# Designing a minibinder for a bacterial DUF86 protein

The target is a bacterial protein containing a DUF86 domain, and the sequence shown may cover only one domain. The site is largely helical, with adjoining loops, and mixes nonpolar and charged side chains. The binder has 67 residues in three helices.

Target sequence: MPNPRDIRDYLHDILHDIDNARNFTSNMSLPEFQADEKTIYAVAKCLENIGEAVKRMPDDIRDKYNIIPWREIAGMRDILSHEYFQVEVAEMWITVQNDLQSLEDAVKQILSEMEFRQ

Starting binder: EAEKYALERIEELAELLRELLDGKESPNQGFRFAYEYKVFSKRAGKEERKLFREIMKEIIDEFLARQ

Backbone model:
Amino acid sequence: MPNPRDIRDYLHDILHDIDNARNFTSNMSLPEFQADEKTIYAVAKCLENIGEAVKRMPDDIRDKYNIIPWREIAGMRDILSHEYFQVEVAEMWITVQNDLQSLEDAVKQILSEMEFRQ
Amino acid sequence: EAEKYALERIEELAELLRELLDGKESPNQGFRFAYEYKVFSKRAGKEERKLFREIMKEIIDEFLARQ
Repeated sequence: MPNPRDIRDYLHDILHDIDNARNFTSNMSLPEFQADEKTIYAVAKCLENIGEAVKRMPDDIRDKYNIIPWREIAGMRDILSHEYFQVEVAEMWITVQNDLQSLEDAVKQILSEMEFRQ
Repeated sequence: EAEKYALERIEELAELLRELLDGKESPNQGFRFAYEYKVFSKRAGKEERKLFREIMKEIIDEFLARQ
């Protein structure tokens, strides 16, 4: 069972990777992202890191914040090939645009509540 | 048989992708699509994955044409 400091570190890692993914795709359209292989790999790494950190979350946290799709997030980077085909690229871009905000809000809520559990 | 099961899964994933691109439903649709795609991909054969990618590409292209 990870200690609270380890959990807090994982949560901050998630926030860091969210910030990076957003920064890397700022002012991009989907066609621009699809054409930018370097940015694709950078974003894919951010999402992979998020999935790894989510795998580290203990069940009591997952149960308490069950509006977050922990299982889906943990598995999102394990796709068929080493190459990112058009569908995977579009999905990554839309995940960054549409889904990372709710995850960020939930992570900040968790961190806030951990401060009250001395 | 395997072909019928794969076509049903592809149709379900196509609907999820359309909902994701439309942006109207609940949050976390991207995470849900990625998970469902992973489950399909682990069980799908080479031809099924190729068909899947062709169909999803069509959906994405239609979306981009409307933008």

Every structure and every effect on binding described here is computed, not measured. Each design alters the current lead, initially the starting binder, and replaces it only by outperforming it. Residues belong to the binder unless labelled as the target's.

## Q29R + R32M + R53M + K57L

What happens when these four changes are made together?

The modelled interface deteriorates, and no reliable pose emerges. Q29, R32 and K57 only graze the target, whereas R53 forms a salt bridge with target E88. Methionine cannot supply that charge, though any of the four changes could contribute.

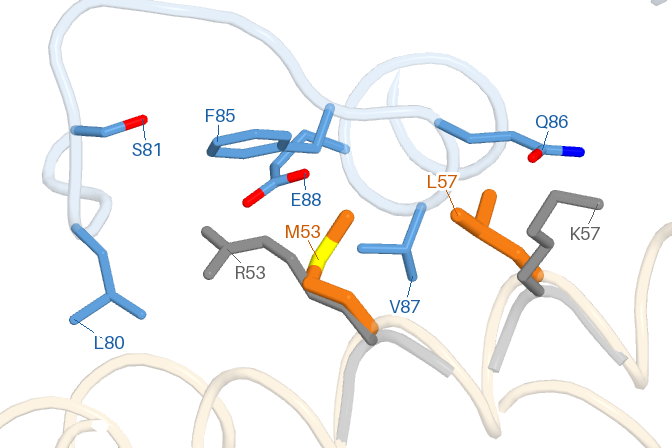
R53M and K57L, overlaid on the earlier pose near target F85, Q86 and E88, with old side chains gray, new ones orange and target residues blue. Here and below, any dashes link polar atoms that lie close in one sampled model; the text goes by what most predictions agree on, which may be fewer bonds.

## N28H

How does histidine fare in this loop?

It brings a predicted loss, with the binder's placement uncertain. N28 rests against target P69 and hydrogen-bonds to target S102 and, through its backbone, target D99. A bulkier ring may not fit this arrangement.

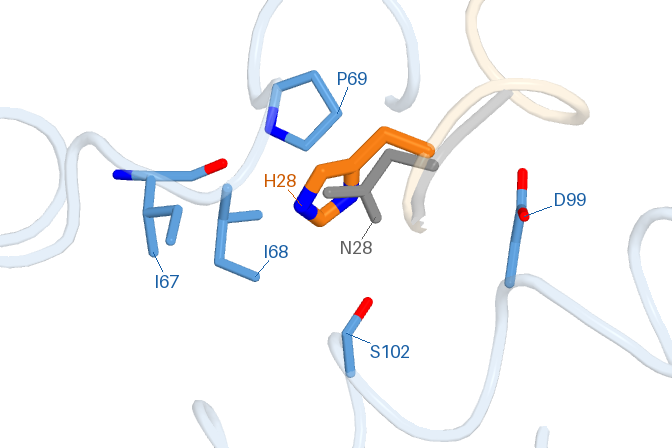
N28H beside target P69, D99 and S102.

## Q29K + F31I + F33I + R53K

What follows from two lysines and two isoleucines?

The modelled interface deteriorates, again without a dependable pose. F31 nestles among target P69, I73, M76, T95, D99 and L100, while F33 covers target V87 and E91. Smaller, branched side chains probably fill these spaces less well, but no change is isolated.

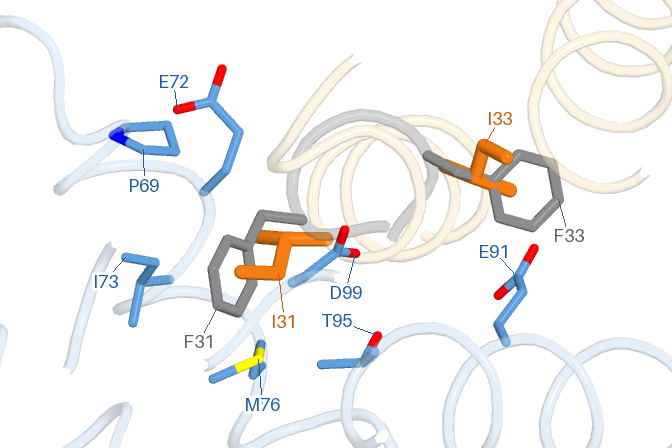
F31I and F33I near target I73, M76, E91 and T95.

## Y37H

What does exchanging one ring for another do in helix 2?

The predicted gain is large, and this design becomes the current lead. Y37 lies against target I79 and E88, hydrogen-bonding to the latter. H37 packs against target E88 and E91 and moves the hydrogen bond to E91. The shorter polar ring may suit this acidic patch better, even though F31 gives up target P69 and L100.

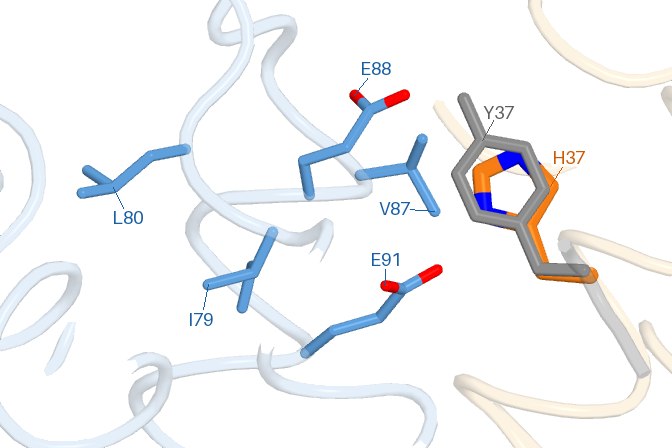
Y37H with target I79, E88 and E91.

## G30A + F31W + F33L + H37R

How does helix 2 respond to these four changes?

The modelled interface deteriorates sharply, leaving no trustworthy pose. The backbones of G30 and F31 both hydrogen-bond to target D99, so added bulk could crowd a close approach. The design also replaces F33 and H37, both partners of target E91, so the cause remains open.

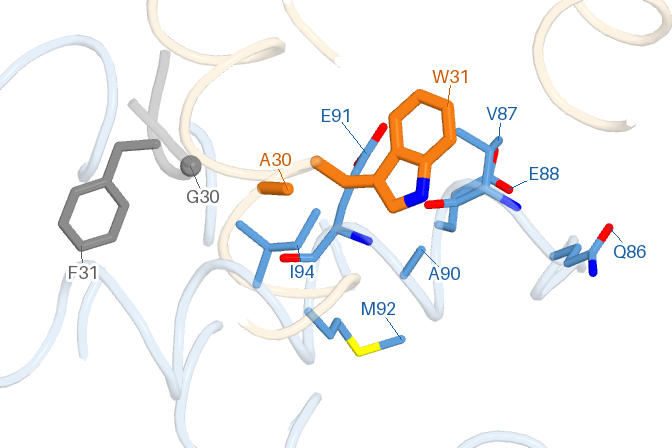
F31W and G30A, overlaid on the earlier pose, with target V87, E91 and I94.

## F63Y

Does adding a hydroxyl in helix 3 matter?

The modelled interface improves, and Y63 joins H37 in the current lead. Either ring leans on target L30, and the hydroxyl finds no clear partner. Elsewhere, N28 trades its hydrogen bond to target S102 for one to the backbone of target I67, and F31 regains target P69, while other contacts lapse. A subtle repositioning may explain the gain.

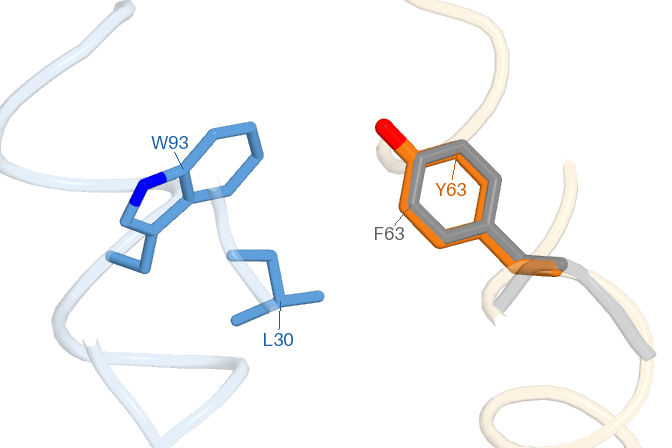
F63Y beside target L30 and W93.

## L20A

What comes of shortening this helix 1 leucine?

The result is a predicted loss. A20 still touches target I94 and adds a backbone hydrogen bond to target N98, but a methyl group presumably buries less nonpolar surface. The hydrogen bonds from N28 to target I67 and S41 to target Y84 also disappear.

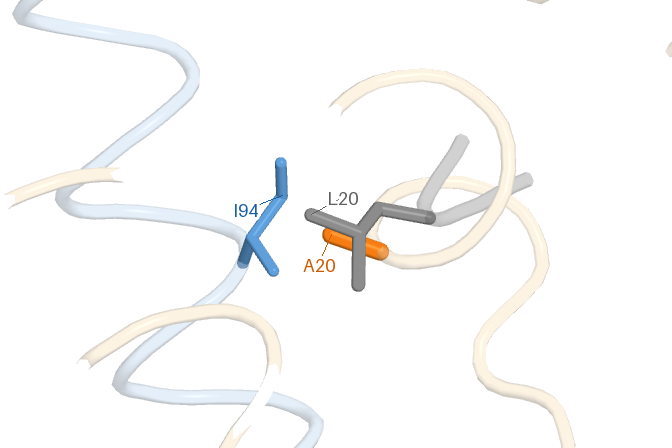
L20A next to target I94.

## F52L

How does leucine compare with phenylalanine here?

The modelled interface deteriorates. F52 packs against target Y84, whereas L52 makes no lasting contact, and R49 stops packing on that tyrosine too. The phenyl ring's reach and flat face probably suit an aromatic partner.

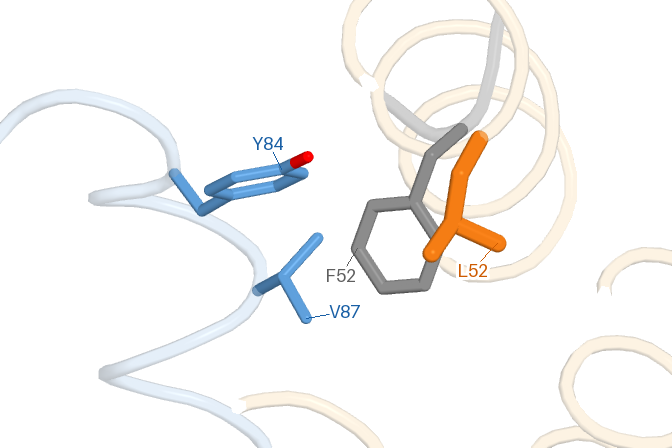
F52L near target Y84 and V87.

## Y35H

What does histidine do in place of this tyrosine?

It gives a predicted loss. Y35 spans target R71 and E72, but H35 reaches only E72. The larger ring likely offers a better surface for the arginine's long side chain.

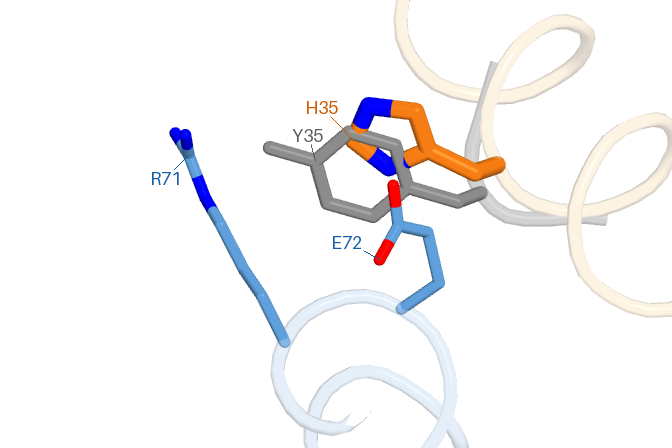
Y35H with target R71 and E72.

## F31L + R53L + K57E + D61L

Where do three leucines and a glutamate take the design?

The modelled interface deteriorates. L31 keeps most of F31's neighbours but exchanges target P69 for E72. L53 lacks the salt bridge that R53 now makes with target E83, and E57 and L61 merely brush target Q86, losing packing and a hydrogen bond respectively. Each could share in the cost.

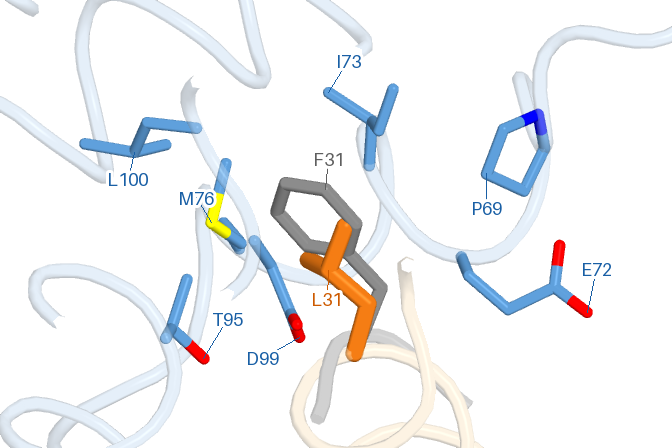
F31L among target P69, E72, I73, M76 and T95.

## F31R

What is the effect of arginine at this position?

A large predicted loss follows, and the pose cannot be established. Although acidic target D99 is close, F31 also lies against target P69, I73 and M76. Burying a charge among those nonpolar residues is probably costly.

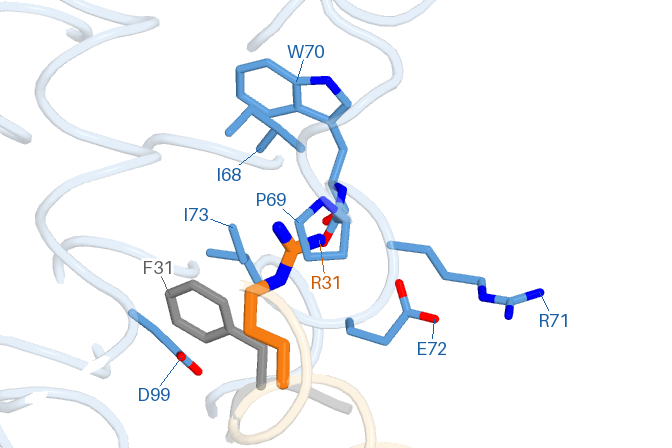
F31R, overlaid on the earlier pose, near target P69, I73 and D99.

## H37S

How does serine compare with this histidine?

The modelled interface deteriorates. S37 retains the hydrogen bond to target E91 but loses the packing that H37 has in the current lead, against target Y84 and E91. The position seems to reward ring surface as well as a hydrogen bond.

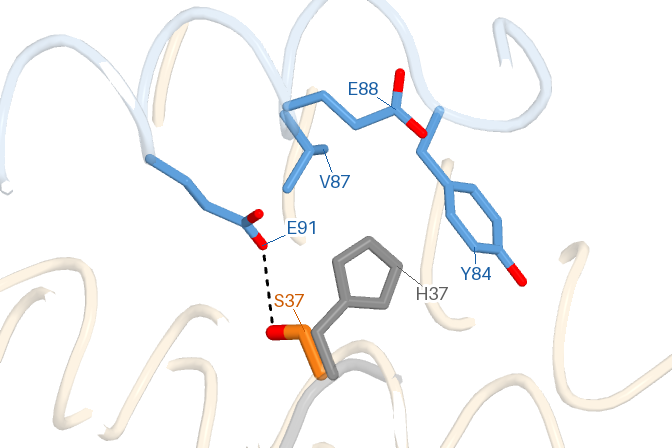
H37S with target Y84, V87 and E91.

## L17Q

What happens with a polar side chain here in helix 1?

There is a predicted loss, which the contacts do little to explain. L17 only skims target I94, and Q17 only skims target V87. The leucine may instead support the binder's own fold.

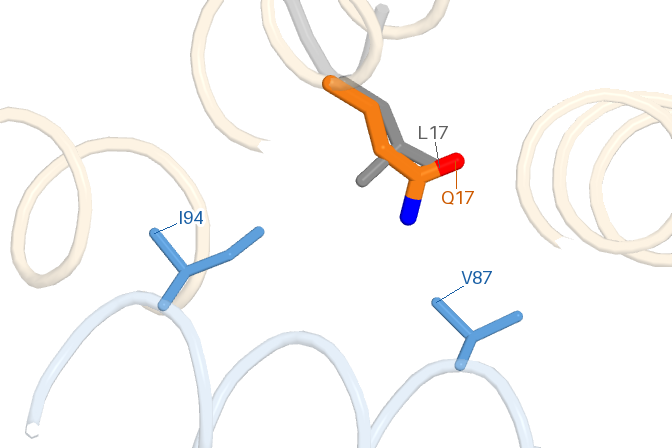
L17Q near target V87 and I94.

## F33Y + Y35F + I60L + Y63F

What do four conservative changes add up to?

The predicted loss is large, and the binder shifts. Y33 and F35 keep their partners, but L60 trades target V87 for Q86, and F63 scarcely reaches target L30. H37 and S41 lose interactions with target Y84. Undoing F63Y plausibly contributes, though its share is unknown.

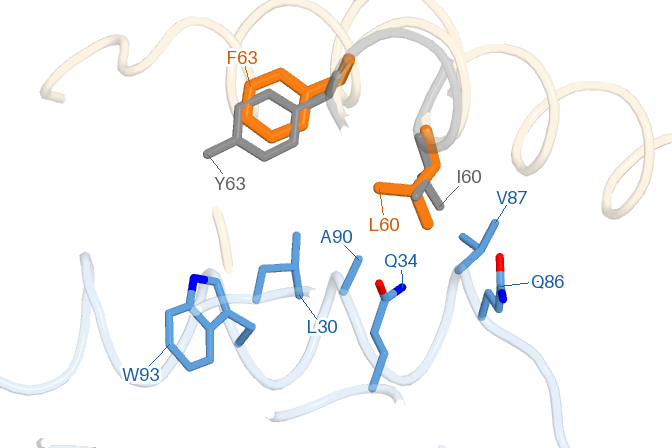
I60L and Y63F near target L30, Q86, V87 and A90.

## R53Q

How does a neutral amide perform in place of this arginine?

The modelled interface deteriorates. Q53 packs against target Y84 and V87 but abandons the salt bridge to target E83, and S41 loses its hold on target Y84. A positive charge appears useful beside that acidic loop residue.

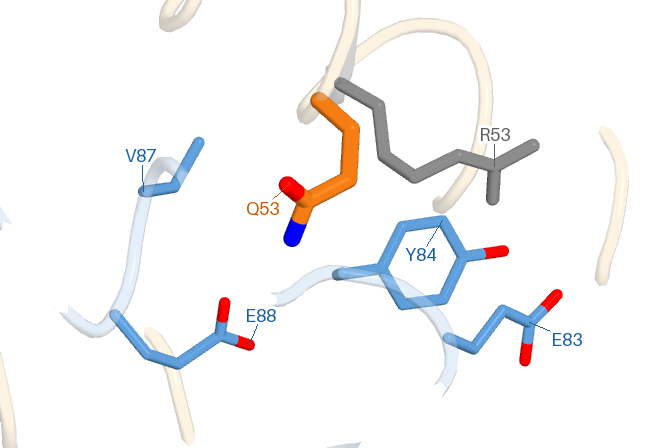
R53Q with target E83, Y84 and V87.

## Q29N + R53V + I60L + L64F

What results from combining these four changes?

They produce a large predicted loss. N29 remains peripheral and L60 keeps target V87 and A90. However, V53 loses target E83, F64 loses target Q34, and D61 no longer hydrogen-bonds to target Q86. The missing charge fits the R53Q result, but cannot be assigned the whole effect.

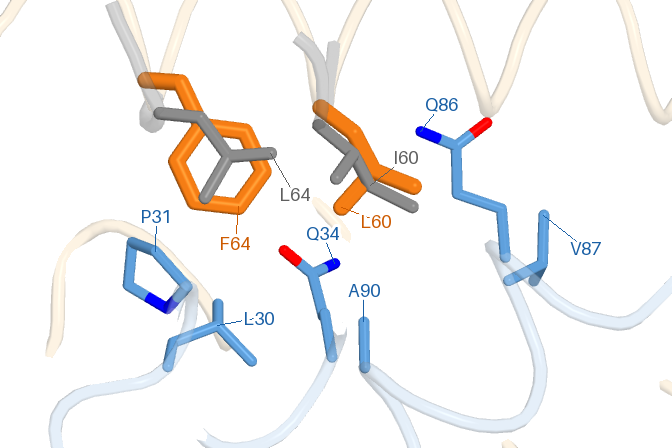
I60L and L64F near target L30, P31, Q34, V87 and A90.

## R53K + I55V + D61N + L64V

How do these four changes in helix 3 fare?

The modelled interface improves, and all four enter the current lead. K53 stays positive and packs against target Y84, with a hydrogen bond to the backbone of target E83 replacing the salt bridge. N61 still hydrogen-bonds to target Q86, V64 keeps target L30 and P31 but not Q34, and position 55 remains out of contact. These contacts do not explain the gain, and no single change can be credited.

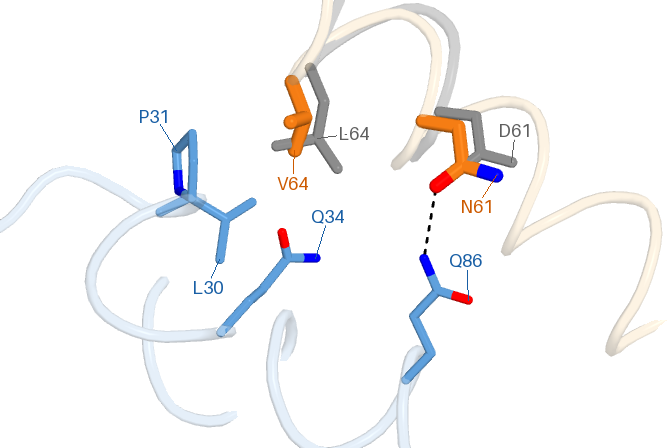
L64V and D61N with target L30, P31, Q34 and Q86.

## What this target asks of a binder

The best design overall carries Y37H + R53K + I55V + D61N + F63Y + L64V. It shows a large predicted gain over the start, and its interface is modelled with confidence.

Final binder: EAEKYALERIEELAELLRELLDGKESPNQGFRFAYEHKVFSKRAGKEERKLFKEVMKEIINEYVARQ

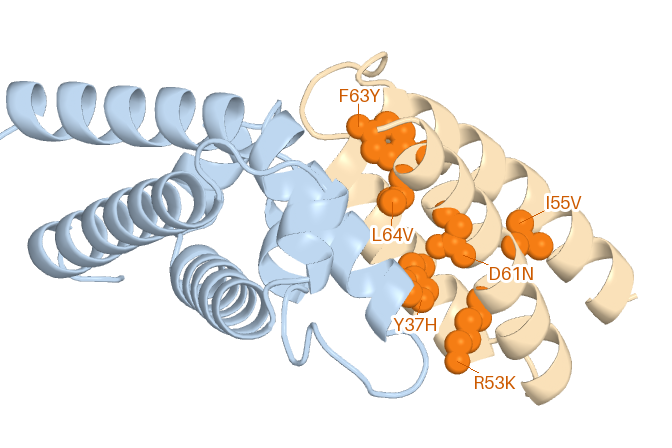
The final complex, with the target pale blue, the binder pale orange and side chains that differ from the start as orange spheres.

Around target D99, the predictions favor compact, polar N28, a close backbone approach at G30, and phenylalanine at 31 against target P69, I73 and M76. They favor tyrosine at 35 across target R71 and E72, and histidine at 37 for both packing and hydrogen bonding at target E91. Target Y84 is best matched by aromatic F52, with a positive residue at 53 near target E83.

Nonpolar packing completes the modelled interface: L20 on target I94, I60 on target V87 and A90, and Y63 and V64 on target L30. A hydrogen-bonding side chain at 61 meets target Q86. Support for the choices at 30, 60, 61 and 64 comes only from combined changes.

The predictions argue against histidine at 28, arginine at 31, glutamine at 17, neutral residues at 53, and smaller side chains at 20, 35, 37 or 52 than those in the final design.